Variants of a minibinder against a Bacteroidales ATP-binding protein

The target is an ATP-binding protein from Bacteroidales, or possibly one domain of it.

Target sequence: MTLLQFRPVVGRLDEILDMLMHSREVTSHPSLSYALRLVSEEIIVNIINYAYPQETDGYLTLCLWDEGGEIVLEFIDGGVPFNPLAKADPDISLPPEQREIGGLGIFLVREMMDDVAYAYVNKENRLTIKKKYPQSEDEPV

Starting binder sequence: MKDFNVKVFGPDGDMAAAAFRAPSKEEALAILRQAARESPTDEETIARIKELFEEAGLPFSDNLDDLNQ

Predicted starting complex, target first:
Amino acid sequence: MTLLQFRPVVGRLDEILDMLMHSREVTSHPSLSYALRLVSEEIIVNIINYAYPQETDGYLTLCLWDEGGEIVLEFIDGGVPFNPLAKADPDISLPPEQREIGGLGIFLVREMMDDVAYAYVNKENRLTIKKKYPQSEDEPV
Amino acid sequence: MKDFNVKVFGPDGDMAAAAFRAPSKEEALAILRQAARESPTDEETIARIKELFEEAGLPFSDNLDDLNQ
Repeated sequence: MTLLQFRPVVGRLDEILDMLMHSREVTSHPSLSYALRLVSEEIIVNIINYAYPQETDGYLTLCLWDEGGEIVLEFIDGGVPFNPLAKADPDISLPPEQREIGGLGIFLVREMMDDVAYAYVNKENRLTIKKKYPQSEDEPV
Repeated sequence: MKDFNVKVFGPDGDMAAAAFRAPSKEEALAILRQAARESPTDEETIARIKELFEEAGLPFSDNLDDLNQ
């Protein structure tokens, strides 16, 4: 199981994403790399921007593991309660067509992951994503 | 016991890495959370994590290979 912990500040996002992508859990399943990076970037940016509006001694912890058939990644922060999954939705005074515009928002997370869940537990925001992986990409039929 | 590899990112591009074992993910996260709240820098956070693991009697190493078996 891999844990990445950092201060929720701008400037190191690409390095954090590179470390996440080079973890053994991801390198064992390279076909998931692009999806996991893209989704993780969106989630991390949202947490930095919205969970810590007054920012100080904050933290963001990523917990990554393989459950045998799927990769699980959990984003944990001690900021104010903030559900990124709710942000993309619902106060739809706008036409639905506007929300399918290719902005990378939380729509991308739901589209690319097999499961996405949010909870506020023990004064922490916890966002969990899961991506099932197929048989090896180089395995013939 | 579960094996954890932790990496903490410093503001200057420095990174500290450690391996540890804990009975559960929640126990590991509680220690990481406490260290982050008590430490003003990421380097101090790793040192504090080490202290908290030692106080709990849990395995900790600055070498990621020592606990990955």

All structures and binding outcomes described here are computed predictions, untested by experiment.

1. With G10Y, the complex is predicted to stay about as strong as before. The binder's loop residue Gly10 only grazes target Arg12, whereas Tyr10 makes a backbone hydrogen bond to it. Meanwhile, binder Gly13 loses its bond to that arginine, and binder Phe9 loses contact with target Ile16. The gain and losses may cancel, and the starting design remains the running best.

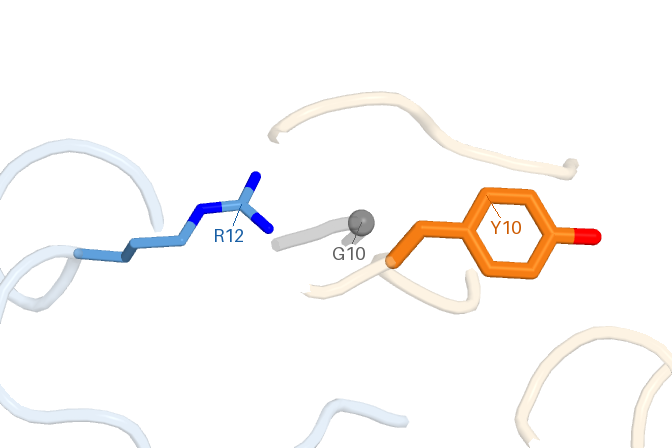
G10Y beside target Arg12, with the old side chain in gray, the new one in orange and the target residue in blue. Dashes in these pictures mark polar contacts in a single prediction; the text goes by what most predictions agree on, which may be fewer bonds.

2. The binder is changed by E26N and L32A, and what follows is a predicted impairment of binding. In the binder's first helix, Glu26 forms a salt bridge with target Arg126, while Leu32 lies against target Leu3 and Gln5. The variant cannot be placed reliably on the target, so its contacts are unknown. Losing the charge, the hydrophobic bulk or both could be responsible, and neither mutation is kept.

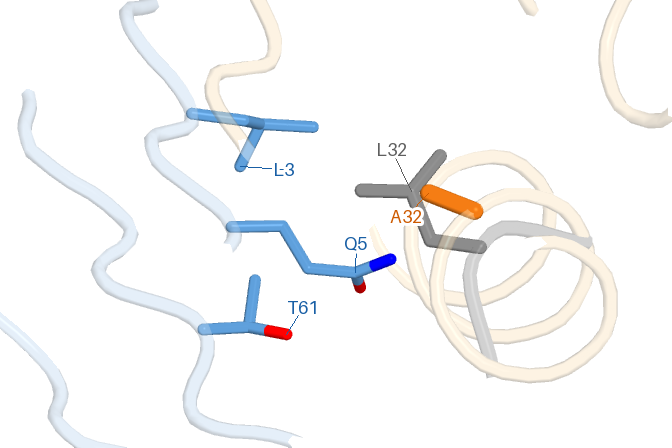
L32A, with the variant laid onto the earlier design's pose, beside target Leu3, Gln5 and Thr61.

3. By the model's reckoning, the variant with D3R and K7Y is a far stronger binder than the running best. Both positions lie in the binder's first strand and keep their backbone pairing with the target. Binder Lys7 rests on target Leu4 and Met19, and Tyr7 on target Thr2 and Met19. An aromatic ring plausibly covers the methionine better than a flexible, charged chain does, although the contribution of D3R cannot be separated. Both mutations enter the running best.

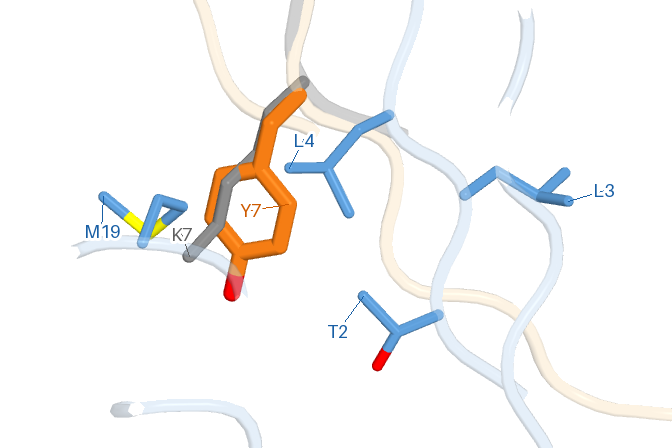
K7Y with target Thr2, Leu3, Leu4 and Met19.

4. The Y7N variant is expected to lose a great deal of affinity for the target. Binder Asn7 preserves the backbone hydrogen bonds to target Leu3 and Gln5 and touches Leu4, but gives up the tyrosine's contacts with target Thr2 and Met19. Binder Arg3 also loses its pairing with target Met1. This single mutation suggests that position 7 needs a side chain long enough to reach the methionine, as lysine and tyrosine both are. Tyr7 stays.

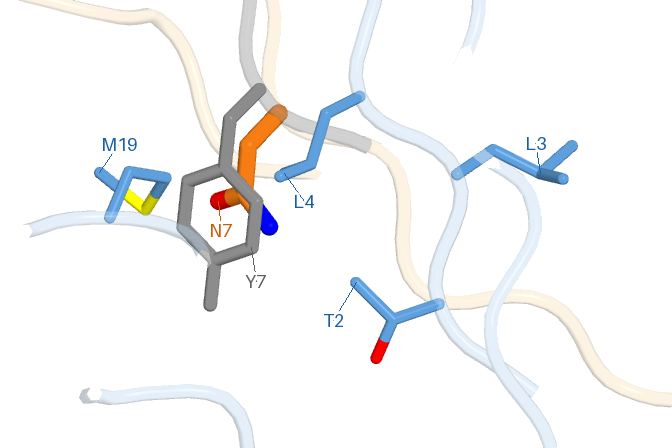
Y7N with target Thr2, Leu3, Leu4 and Met19.

5. Were the binder to take on N5Q and K25W, the predicted result would be a large loss of binding. Binder Asn5 pairs through its backbone with target Met1 and Leu3. From the first helix, binder Lys25 lies against target Met1, Cys63 and Trp65 and forms a salt bridge with Glu74. Tryptophan removes that charge and may crowd the site, but the variant has no dependable bound structure, and N5Q may share the blame. Both are dropped.

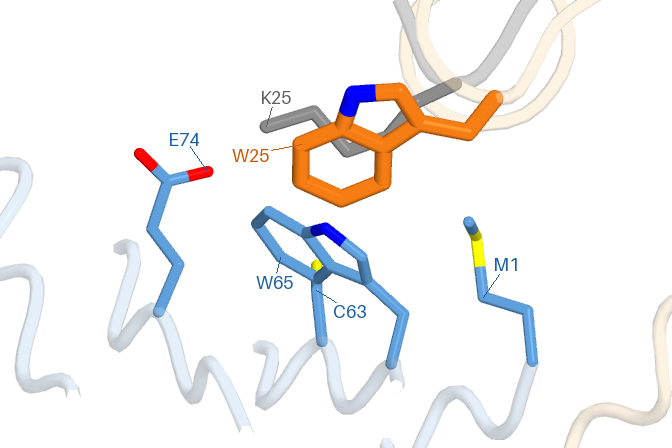
K25W with target Met1, Cys63, Trp65 and Glu74.

6. When it comes to F4V and D14Q, modelled binding gets worse. In the binder's first strand, Val4 still meets target Met1 and Leu3, though with a smaller side chain than Phe4. In the binder's loop, Gln14 gains a backbone hydrogen bond to target Arg12 as Gly13 loses one. Binder Phe20 also leaves target Leu3, while binder Leu29 comes against it. Poorer hydrophobic cover is a plausible cause, but neither mutation is tested alone, and neither is retained.

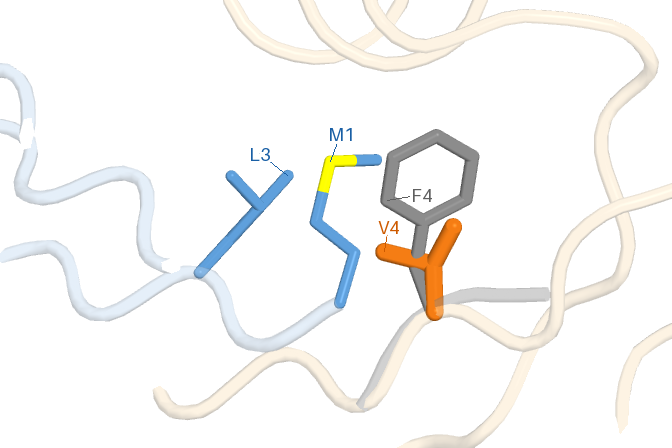
F4V with target Met1 and Leu3.

7. With A36E, the computed complex holds about as well as before. Ala36, in the binder's first helix, touches target Tyr59 and makes a backbone hydrogen bond to target Arg7. Glu36 trades these for a salt bridge with Arg7, and binder Phe20 loses contact with target Leu3. The new charge pair seems only to repay what is given up, so the running best keeps alanine.

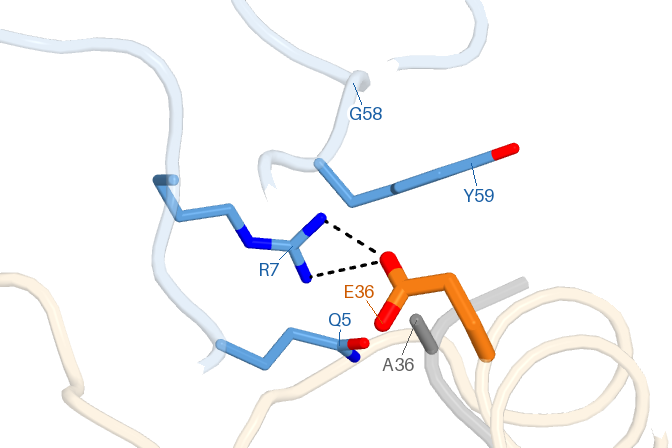
A36E with target Gln5, Arg7, Gly58 and Tyr59.

8. The binder is changed by K2L and F9K, and the predicted consequence is weaker binding. From the first strand, binder Phe9 sits among target Leu4, Phe6, Arg12, Glu15, Ile16 and Met19. Lys9 forms a salt bridge with Glu15, but abandons the hydrophobic members of that group and brings a positive charge near Arg12. This looks like a poor exchange, although binder Leu2 also loses most of the contact that Lys2 has with target Met1. The running best is unchanged.

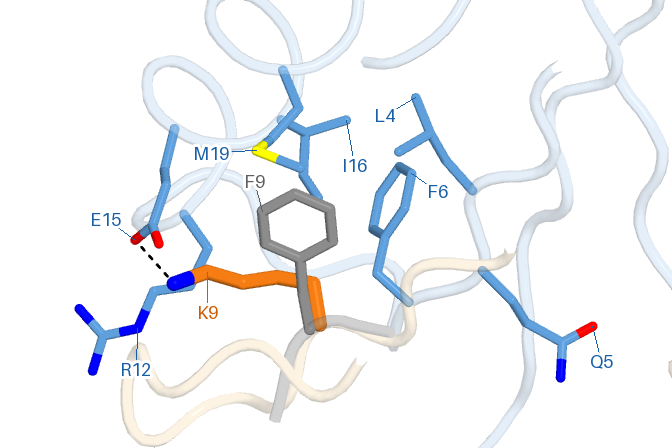
F9K with target Leu4, Phe6, Arg12, Glu15, Ile16 and Met19.

9. By the model's reckoning, the variant with S39A and I49M is a stronger binder than the running best. The binder's loop residue Ser39 makes a backbone hydrogen bond to target Arg7, whereas Ala39 has no lasting contact. Position 49, in the binder's second helix, has none before or after. Elsewhere, binder Lys25, Leu32 and Ala36 each lose some packing, so the contacts do not explain the gain. Both mutations are carried forward.

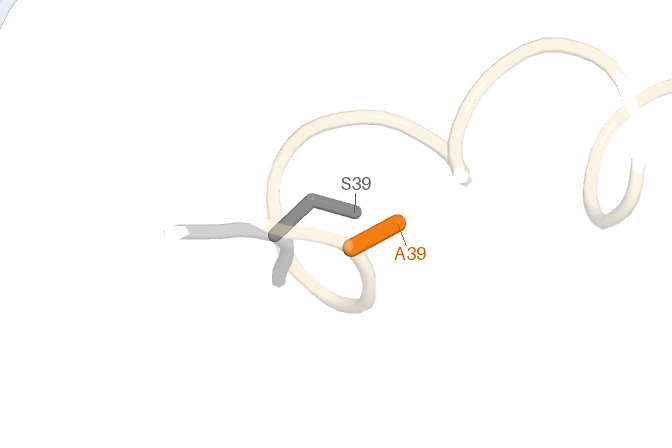
S39A, with no target residue near enough to be drawn.

10. The variant with V8M and R33K is expected to lose affinity. Arg33, in the binder's first helix, hydrogen-bonds to target Gln5 and Thr61, leans on Tyr59 and forms a salt bridge with Glu124. Lys33 keeps only Glu124 as a partner. In the first strand, binder Met8 settles against target Gln5, which Val8 scarcely reaches. The likelier cause is that lysine cannot reproduce the hydrogen bonding of arginine's broad guanidinium group, though V8M is not ruled out. Neither is kept.

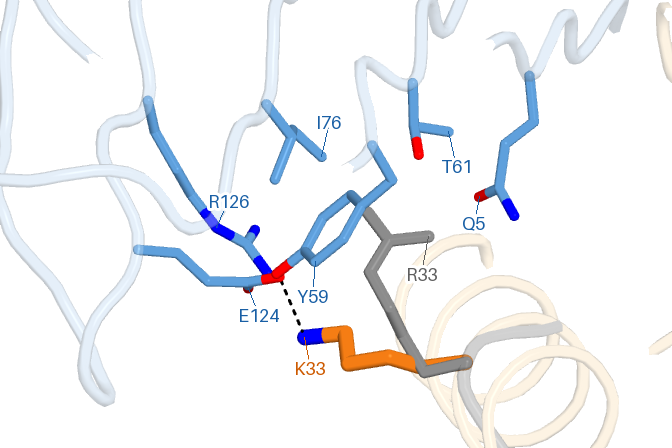
R33K with target Gln5, Tyr59, Thr61 and Glu124.

11. Were the binder to take on F9L and P40D, the result would be a loss of predicted binding. Binder Leu9 retains contact with target Phe6, Arg12, Glu15 and Met19 and adds a backbone bond to Arg7, but misses Leu4 and Ile16, which the phenylalanine reaches. In a binder loop, Asp40 loses the faint contact of Pro40 with target Arg7. Leucine may underfill the site, or the loop may miss the rigidity of proline. Both mutations are set aside.

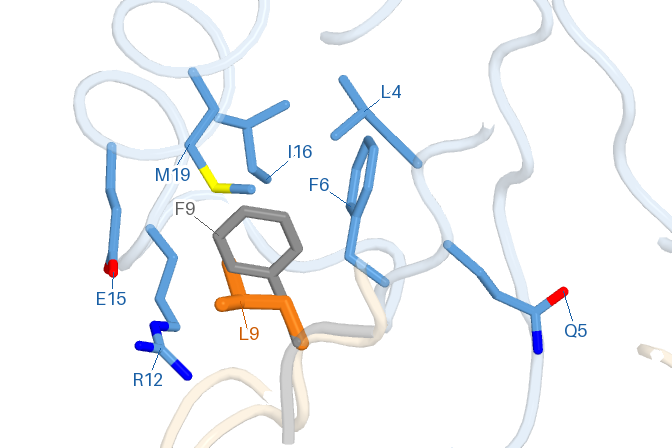
F9L with target Leu4, Phe6, Arg12, Glu15, Ile16 and Met19.

12. When it comes to R3A and F9Q, computed binding gets far worse. Binder Ala3 keeps the backbone bond to target Met1. Binder Gln9 hydrogen-bonds to target Glu15 but lacks the ring's contacts with Leu4, Ile16 and Met19, and binder Gly10, Gly13 and Asp14 all lose their backbone bonds to target Arg12. A polar side chain probably anchors this end of the strand and the adjoining loop poorly, though R3A may contribute. The running best stands.

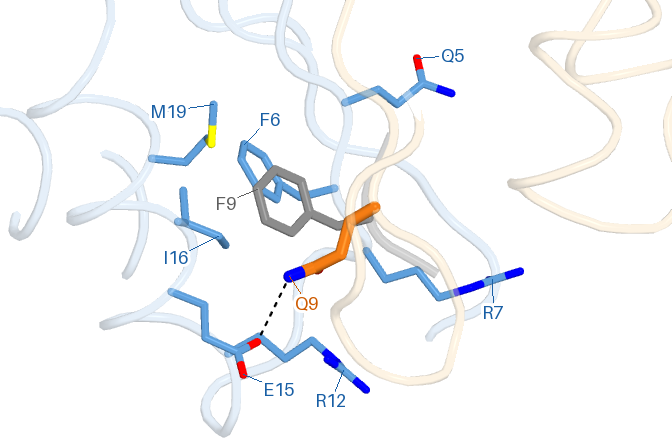
F9Q with target Phe6, Arg12, Glu15, Ile16 and Met19.

13. Owing to F20H, the complex is predicted to weaken greatly. Phe20, in the binder's second strand, presses against target Leu3, which His20 only brushes. Binder Phe9, Gly10 and Asp14 also lose contacts with target Arg12, and new packing by binder Met15, Lys25 and Leu32 does not compensate. The smaller, more polar ring probably suits the leucine less well and may alter how the binder's strands sit. Phe20 is retained.

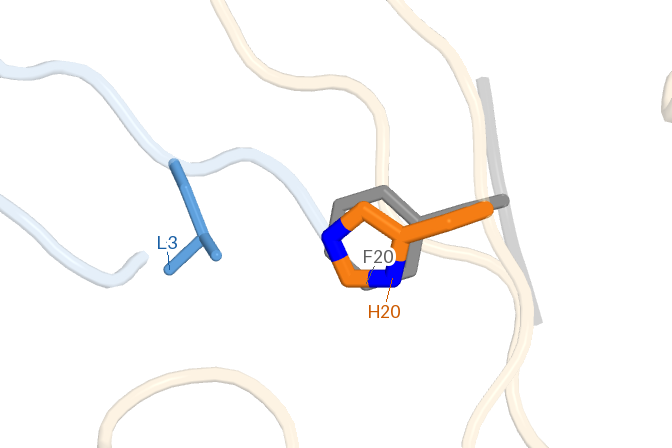
F20H with target Leu3.

14. The binder is changed by A36G, and what follows in the model is impaired binding. Alanine and glycine both make only glancing contact with target Gln5, so the contacts offer no explanation. Glycine may destabilize the binder's first helix, which would fit the earlier tolerance of glutamate, a better helix former, at this position. Ala36 stays.

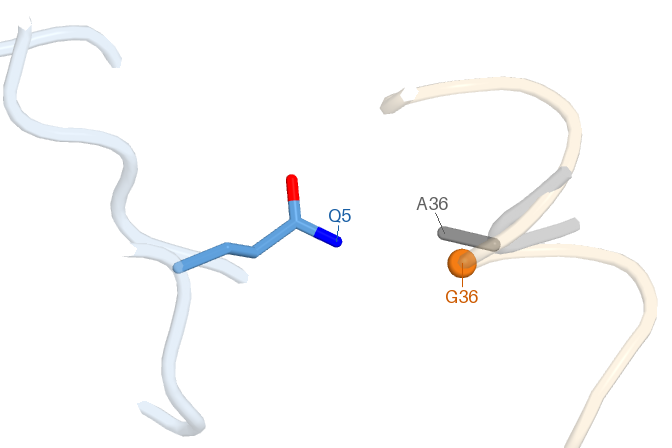
A36G with target Gln5.

15. By the model's reckoning, the A56L variant binds more strongly than the running best. Position 56, in the binder's second helix, makes no sustained contact with the target as either residue. The only contact gained is between binder Lys25 and target Met1. The benefit therefore appears indirect, perhaps arising from better packing within the binder. A56L joins the running best.

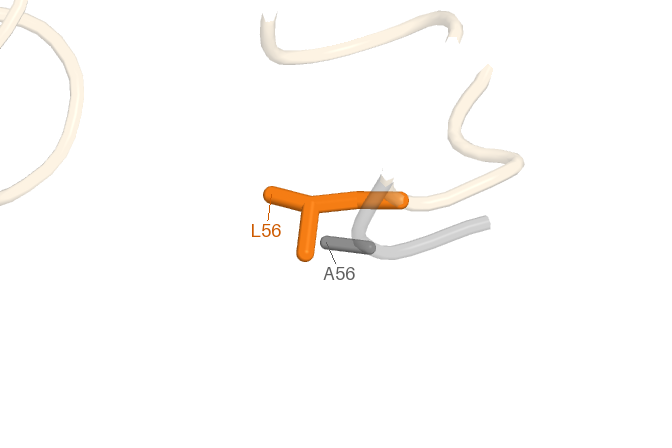
A56L, with no target residue near enough to be drawn.

16. The variant with R3M and F20R is expected to lose much of its affinity. In the running best, binder Arg3 pairs through its backbone with target Met1, and binder Phe20 covers target Leu3. The variant's placement is too uncertain for contacts to be assigned. A charge in place of the hydrophobic ring is the likelier problem, in line with F20H, but the effect of R3M is unresolved. Neither is adopted.

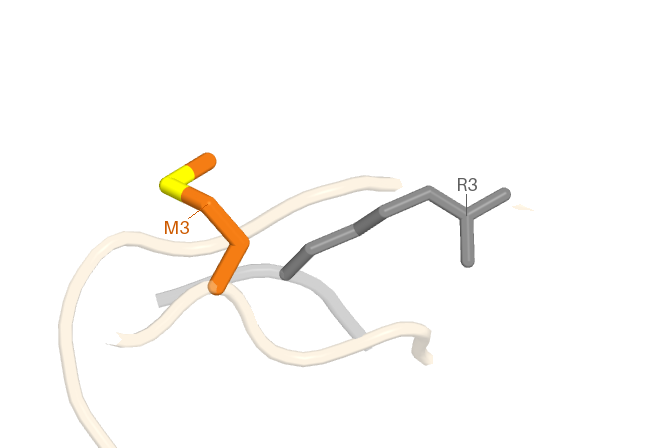
R3M, with no target residue near enough to be drawn.

17. Were the binder to take on F4Y, the predicted result would be a loss of binding. Binder Tyr4 meets target Met1 and Leu3 just as Phe4 does, so the contacts leave the loss unexplained. The added hydroxyl may be poorly accommodated in these nonpolar surroundings. Phe4 is kept.

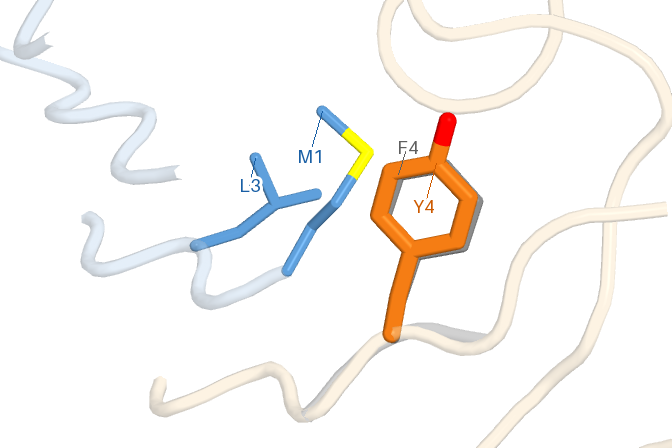
F4Y with target Met1 and Leu3.

The best design of the series carries D3R, K7Y, S39A, I49M and A56L. Its interface is modelled with confidence, and its predicted binding is far better than that of the starting design.

Final binder sequence: MKRFNVYVFGPDGDMAAAAFRAPSKEEALAILRQAAREAPTDEETIARMKELFEELGLPFSDNLDDLNQ

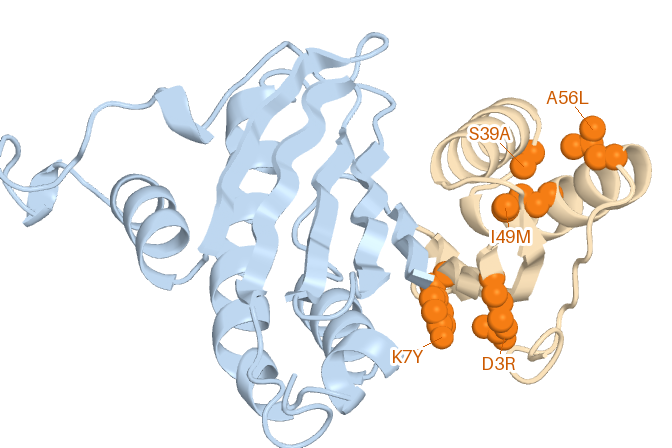
The whole final complex, with the target in pale blue, the binder in pale orange and the side chains that differ from the start as orange spheres.

The predictions favor a binder strand that pairs with the backbone of target Met1, Leu3 and Gln5, with aromatic side chains covering the nonpolar surface nearby. Binder Tyr7 reaches target Met19, while binder Phe4 and Phe20 cover target Leu3, and single mutations support all three choices. Binder Phe9 lies against target Phe6, Ile16 and Met19 and also appears preferred, although every replacement for it comes with a second mutation.

Around this core, the favored design matches the target's charges: binder Lys25 with target Glu74, binder Glu26 with target Arg126, binder Arg33 with target Glu124, and binder Asp42 with target Arg7. The backbone of the binder's first loop holds target Arg12. None of these salt bridges is tested in isolation, and adding another through A36E brings no predicted gain. Away from the interface, the predictions favor binder Leu56, and Ala39 together with Met49.

On the binder, they argue against a short polar residue at position 7, histidine at 20, tyrosine at 4 and glycine at 36. Less certainly, they also disfavor giving up the ring at 9, shrinking Phe4 or Leu32, placing a charge at 20, and replacing Lys25, Glu26 or Arg33.